The target is a flavin reductase like domain-containing protein.

Target sequence: MTVDSAEFTRAMARVPAPVTVATTVTASGEHRGFTGSSFSALSLDPPLVLICLDKKASTHDAFTTAEHFLVNVLARGQAEVALRFAKSGVDRFADGDMVPCERGLPGLAAAAARVACSLHAVMDGGDHSILVGRVETAYVSTRTPLVYSDRAFALPVPADRLTAVR

Starting minibinder sequence: NEFIEKAAERIADLLDKKDYEKAIDYILEVIEEIKESPEPEEKYDALVDRAYKLLKGYPEIYAKFARILTALENGNGNVDAAKEEAANQ

Computed backbone of the complex, before any changes:
């Protein structure tokens, strides 16, 4: 028994997800990046995270052979960055907002967080590869993280603020 | 937001006049003022967003501000210490 594709995507749209841009540098020194919403903590000991990347993506070979990658958790006001790193056929790095960050990897200074990883494992996930990263260091800010939910960009609201307004 | 809009206008004016170090110093002053104001977290988030958008056309200034702000957020919020730490990177 397998769920209908439309029903599956409708259900997943209700799940609020972090908006991220993963970045890396190829062996030849080229910058690569993609927008994702599948970022998850996986393990505390060792400290592991995962991201998922479409096997057909132009960035797939770069990320599955990279030594390191950076997960940029996007913040309020960075939806345009998310859209740029989801487009095909454009220079995703032309805007100049990516600067050298952890391990010299291109990153967003204004991100809500950055999680710097060594590539720990690449696992099969159907039409996606699962990239497991071992976390070497992280940057955390107080910026409001960008969320994707109900097919729209959104911002989280503290639960106590919601209960204060009827 | 009126507070943030006035700050953004000043930042833009300093950038237009090529007073880049003053622009960074002013942003840091506003960050300090925000600590003493109502809704400091909301104002900080809004100011940082606007500052980075204004600085995007000035890559060296953008990178310098980013290092200072990163040091500020990793430390205890002391501006002078953050500037010193950023200069050592």
């Amino acid at each position: 028994m397998t769920v209908d594709s439309a029903e599956f995507t409708r259900a997943m749209a209700r799940v609020p997800a972090p908006v991220t841009v993963a970045t890396t540098v190829t062996a030849s020194g080229e910058h690569r990046g993609f927008t994702g919403s599948s970022f998850s903590a996986l393990s505390l000991d060792p400290p592991l995270v995962l991201i998922c990347l479409d096997k057909k993506a132009s960035t797939h070979d770069a990320f599955t052979t990279a030594e390191h990658f950076l997960v940029n958790v996007l913040a309020r006001g960075q939806a345009e960055v998310a859209l740029r790193f989801a487009k095909s056929g454009v220079d995703r790095f032309a805007d100049g907002d990516m600067v050298p960050c952890e391990r010299g990897l291109p990153g967003l200074a204004a991100a809500a967080a950055r999680v710097a990883c060594s590539l720990h494992a690449v696992m099969d996930g159907g039409d996606h590869s699962i990239l497991v990263g071992r976390v070497e260091t992280a940057y955390v800010s107080t910026r409001t993280p960008l969320v994707y939910s109900d097919r729209a960009f959104a911002l989280p609201v503290p639960a106590d603020r919601l209960t204060a307004v009827r | 937001n009126e507070f943030i809009e006035k700050a953004a206008e000043r930042i833009a004016d300093l950038l237009d006049k090529k007073d880049y170090e003053k622009a960074i110093d002013y942003i840091l002053e506003v960050i300090e003022e925000i600590k003493e104001s109502p809704e400091p977290e909301e104002k900080y988030d809004a100011l940082v967003d606007r500052a980075y958008k204004l600085l995007k056309g000035y890559p060296e200034i953008y990178a310098k501000f980013a290092r200072i702000l990163t040091a500020l957020e990793n430390g205890n919020g002391n501006v002078d210490a953050a500037k010193e730490e950023a200069a050592n990177q």

All structures and effects on binding described here are computed, not measured.

The first round makes the changes Y44Q and D49R in the binder's third helix. Tyr44 grazes target Thr142, and Asp49 forms a salt bridge with target Arg143. The variant scores far below the starting design and is dropped. It has no reliable bound structure, but reversing the charge beside Arg143 plausibly turns attraction into repulsion.

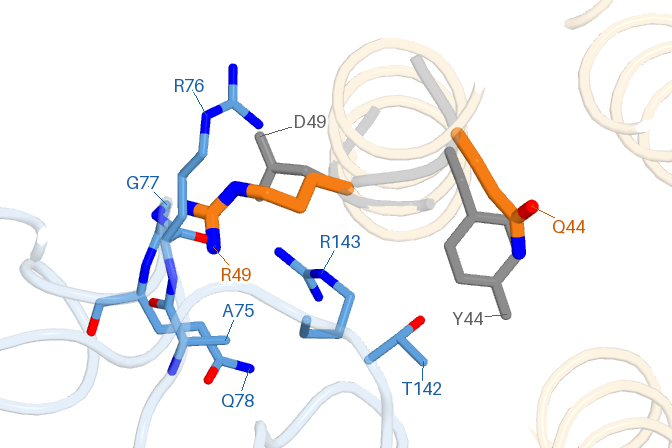
D49R and Y44Q overlaid on the earlier pose near target Arg76, Thr142 and Arg143, with old side chains gray, new ones orange and target residues blue. These views use one predicted model apiece and draw its polar contacts as dashes; the text goes by what most predictions agree on, which may be fewer bonds.

Next come D45S and T70I. Asp45, in helix 3, pairs with target Arg143 and hydrogen-bonds to target Thr144, while Thr70, in helix 4, rests against target Tyr139. The predicted loss is large, and the binder's placement becomes uncertain. Serine, short and neutral, probably cannot replace the aspartate's polar network.

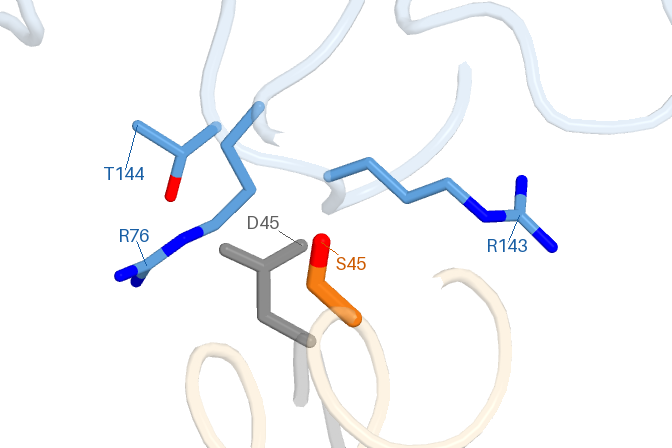
D45S beside target Arg76, Arg143 and Thr144.

Round three tries A46L and E73F on the starting design. Ala46 lies at the edge of target Arg76; Glu73, in helix 4, hydrogen-bonds to target Tyr139 and touches Ser141. The pair is expected to reduce affinity sharply. No dependable pose emerges, though phenylalanine's inability to keep that hydrogen bond may contribute.

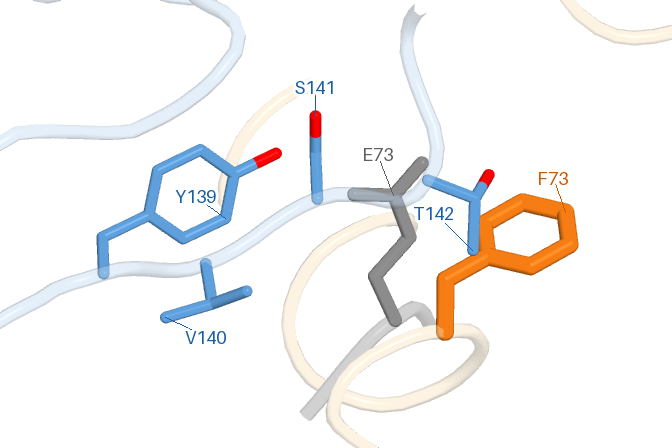
E73F near target Tyr139, Ser141 and Thr142.

K56M and I61P replace a loop lysine salt-bridged to target Asp95 and a helix 4 isoleucine with no lasting target contact. This variant scores below the start, with its binding geometry unresolved. Methionine gives up the charge, and proline may distort the helix.

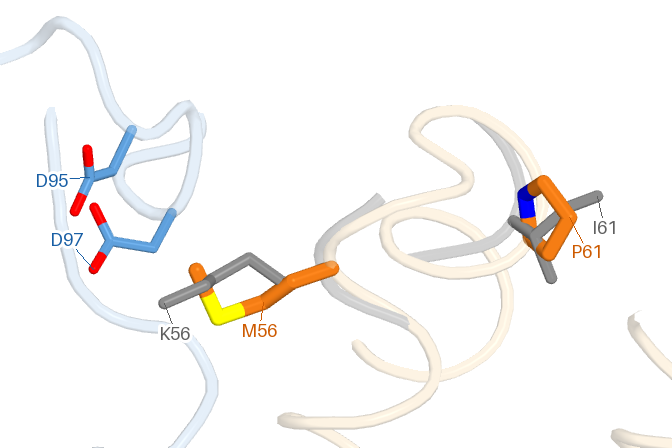
K56M and I61P with target Asp95 and Asp97.

Round five combines Y52F and N74Q. Tyr52, in helix 3, lies against target Ala109 and Ala110, while Asn74, in helix 4, just reaches target Tyr139. The pair is predicted to be helpful and is carried forward in the best design so far. Phe52 keeps both alanine contacts and Gln74 settles against Tyr139, although binder Asp49 loses its salt bridge to target Arg143. A ring without a hydroxyl may better suit the nonpolar alanines, or glutamine's extra reach may be responsible.

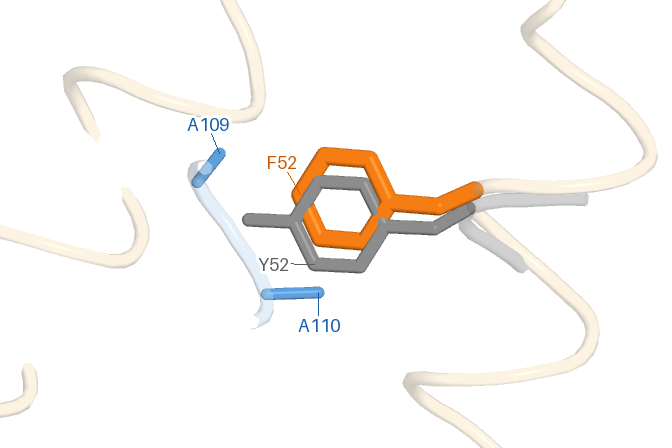
Y52F beside target Ala109 and Ala110.

On this new background come Y44H and D49Y. Both original residues make only glancing contacts with the target: Tyr44 with Thr142, and Asp49 with Arg76, Gly77 and Arg143. A large predicted loss follows, with no trustworthy pose. Even without its salt bridge, a small acid may suit these arginines better than a bulky ring.

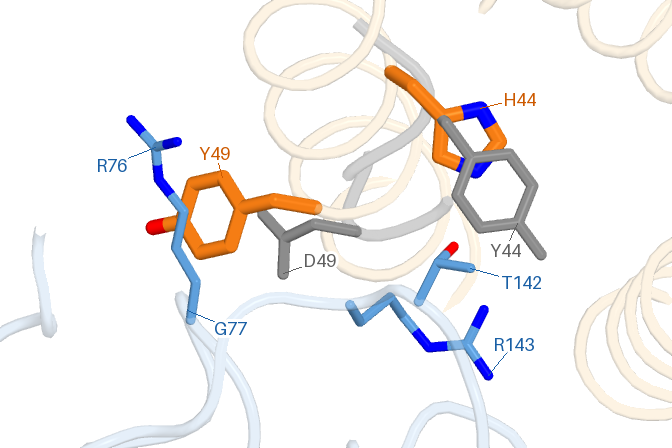
D49Y and Y44H near target Arg76, Thr142 and Arg143.

A46Q and D49V alter two helix 3 residues that both brush target Arg76. The variant scores far below the best design so far and cannot be placed reliably. Valine removes a negative charge and is a poor helix former, while glutamine could crowd the space around position 46.

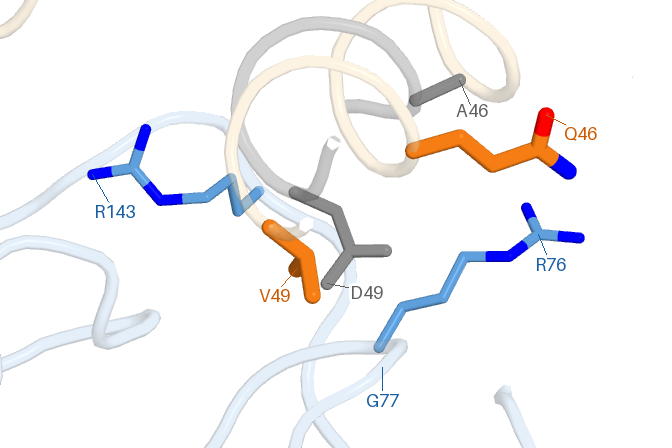
D49V and A46Q with target Arg76, Gly77 and Arg143.

Round eight pairs V48L with D49W. Val48 leans on target Arg143, which Asp49 touches lightly. Together the changes are predicted to be very harmful. The new contacts are uncertain, but two larger neighboring side chains may leave too little room for the arginine.

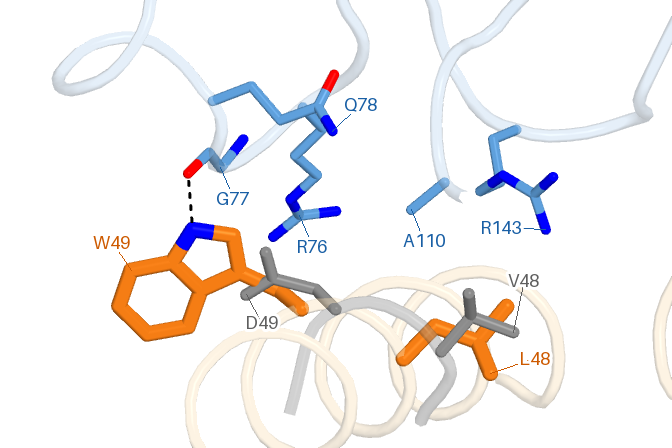
D49W and V48L near target Arg76, Ala110 and Arg143.

T70S and A86G each remove a methyl group. Thr70 sits against target Tyr139, whereas Ala86, in helix 5, has no persistent target contact. The changes are expected to reduce affinity. Ser70 only skims target Arg114 and Tyr139, suggesting that the threonine methyl provides useful packing. Gly86 remains out of contact but may loosen its helix.

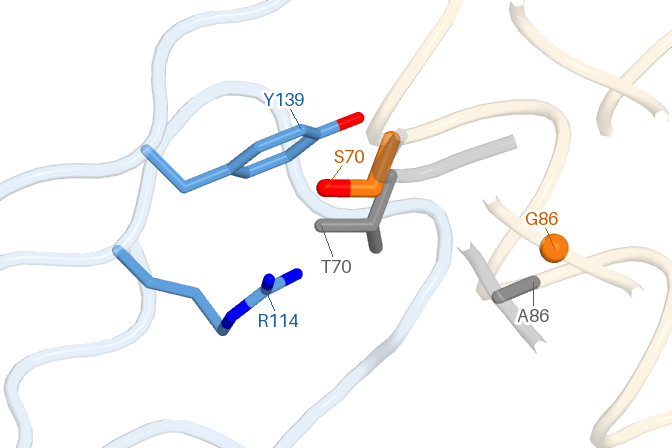
T70S and A86G with target Arg114 and Tyr139.

Round ten makes I31L, at a helix 2 position outside the interface, and Q74N, which shortens the side chain resting on target Tyr139. The result scores below the best design so far, so Gln74 stays. Asn74 scarcely reaches Tyr139; binder Asp45 also loses packing against target Thr144, and binder Lys53 its hydrogen bond to target Gly77. This supports a role for glutamine's length, although I31L could also matter.

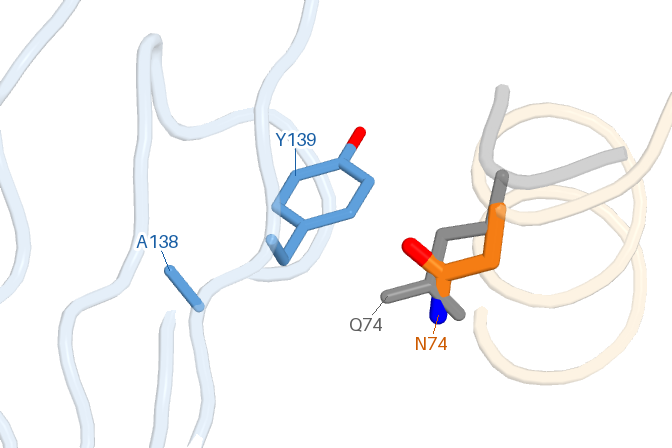
Q74N beside target Ala138 and Tyr139.

E60G and L69F change two helix 4 residues, neither in steady contact with the target. They are expected to enhance affinity greatly, and both join Y52F and N74Q in the best design so far. Phe69 now meets target Ala109, and binder Glu73 gains packing and hydrogen bonds with target Thr142, though binder Asp45 loses packing against target Thr144. The ring may fill a gap and seat the helix better. Gly60 makes no lasting contact, but its contribution cannot be separated.

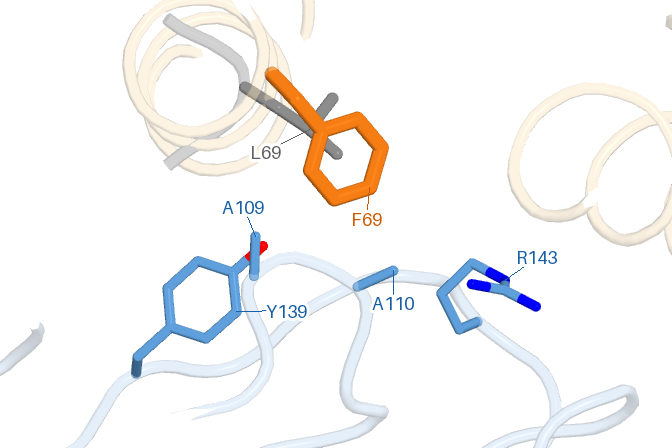
L69F among target Ala109, Ala110, Tyr139 and Arg143.

Round twelve tests D45L and K56T. Asp45 now forms salt bridges with target Arg76 and Arg143 and hydrogen bonds with Thr144; Lys56 still pairs with target Asp95. The predicted loss is large, and no convincing complex results. Removing complementary charges at two separate sites is the likely cause.

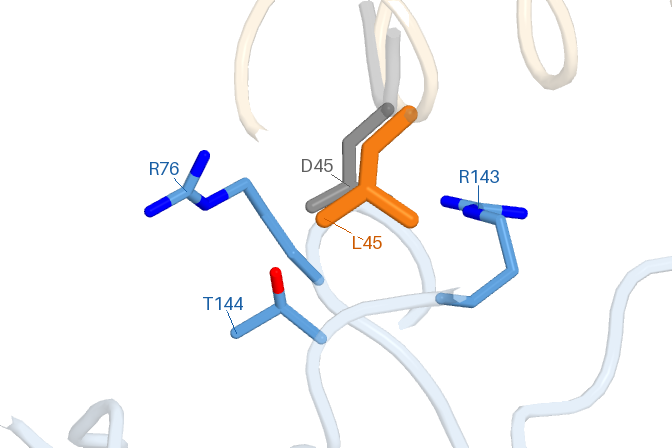
D45L overlaid on the earlier pose beside target Arg76, Arg143 and Thr144.

E39D shortens a loop residue with no regular target contact, and D49N neutralizes the aspartate, which now only grazes target Gly77. The pair is predicted to be harmful. Asn49 hydrogen-bonds to target Arg143 and the Arg76 backbone, but binder Asp45 loses its bond to the target's Thr144 backbone. The new bonds may not repay that disturbance and the missing charge.

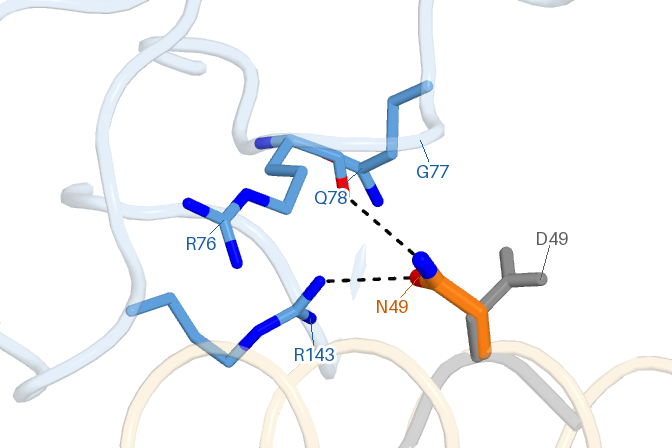
D49N near target Arg76, Gly77, Gln78 and Arg143.

A66W and T70Y put aromatic rings on helix 4, where Ala66 lightly contacts target Val99 and Ala109, and Thr70 meets target Tyr139. The variant scores far below the best design so far. Its pose is unresolved, so overcrowding is only a plausible explanation.

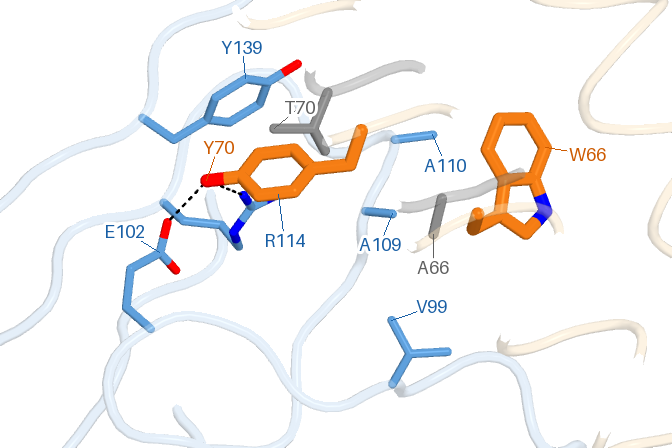
T70Y and A66W among target Val99, Ala109, Arg114 and Tyr139.

Round fifteen introduces E42L and F69I. Glu42, in helix 3, lies along target Arg76, and Phe69 against target Ala109. Affinity is expected to fall steeply. Leu42 hardly meets Arg76, Ile69 leaves Ala109 and only brushes target Tyr139, and binder Glu73 loses packing with target Thr142. This partly undoes the contacts gained in round eleven, consistent with a need for the ring, although losing an acid near Arg76 may also hurt.

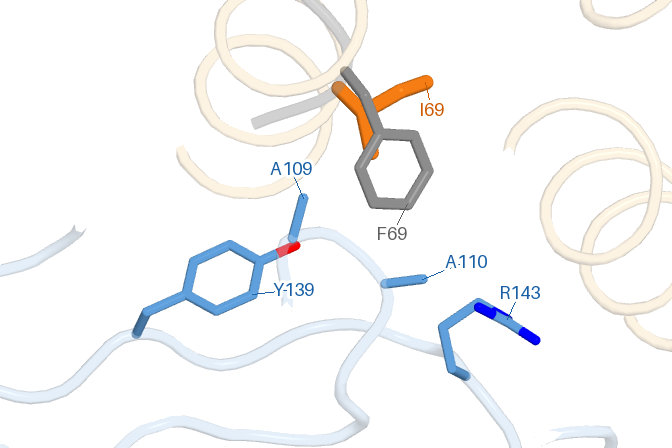
F69I with target Ala109, Ala110, Tyr139 and Arg143.

D49I and E73D follow. Asp49 skims target Gly77, while Glu73 contacts target Tyr139, Ser141 and Thr142, hydrogen-bonding to the threonine. The outcome is a large predicted loss. Ile49 rests against target Gln78 and Arg143, and Asp73 bonds to Tyr139 but seems too short to reach Thr142. Binder Asp45 trades its bonds to target Arg76 and Thr144 for others, and binder Lys56 approaches the like-charged target Arg84, suggesting a less favorable seating.

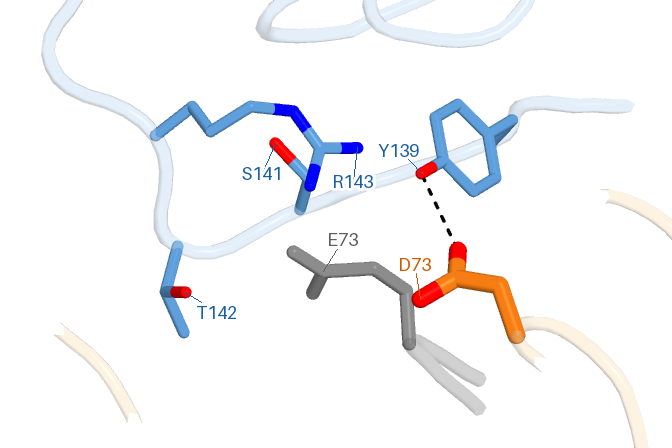
E73D near target Tyr139, Ser141 and Thr142.

Y44N and E73Y replace Tyr44, now lying against target Arg143, and Glu73, with its bonds to target Thr142. They are predicted to be strongly harmful. Asn44 merely grazes Thr142, and Tyr73 contacts only target Tyr139, which binder Gln74 no longer rests on. Binder Lys56 again nears target Arg84. New packing by binder Glu41 and Ala66 apparently cannot offset these losses.

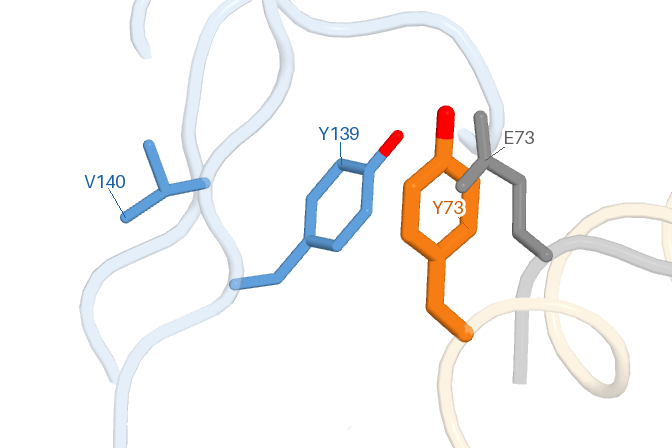
E73Y beside target Tyr139 and Val140, with the old binder overlaid on the new pose.

The best design overall comes from round eleven. It carries Y52F, E60G, L69F and N74Q, and scores far above the start.

Final sequence: NEFIEKAAERIADLLDKKDYEKAIDYILEVIEEIKESPEPEEKYDALVDRAFKLLKGYPGIYAKFARIFTALEQGNGNVDAAKEEAANQ

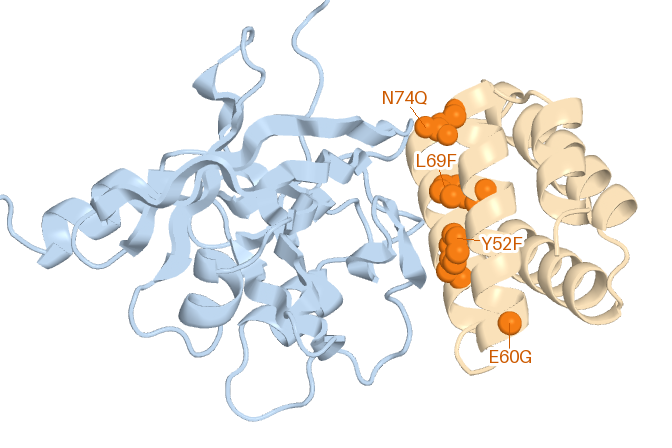
The final complex, with the target pale blue, the binder pale orange and the side chains changed from the start as orange spheres.

The predictions favor a binder that combines nonpolar packing with matched charges, although paired changes leave each residue's role an inference. Phenylalanines at binder positions 52 and 69 cover the target's Ala109 and Ala110 patch. Binder Asp45 supplies an acid for target Arg76, Arg143 and Thr144, supported by packing from binder Glu42, Tyr44 and Val48. Binder Lys56 answers target Asp95, and binder Tyr62, never varied, lies against target Asp97 and Val99. Around target Tyr139, the favored binder residues are a compact Thr70, the longer amide of Gln74, and Glu73, which can reach target Thr142.

The predictions disfavor removing those charges, shortening Glu73, and putting large rings at binder positions 66, 70 or 73. They also favor keeping Asp49 despite its sparse contacts: every variant replacing it scores lower, with the one carrying the similarly sized asparagine losing least.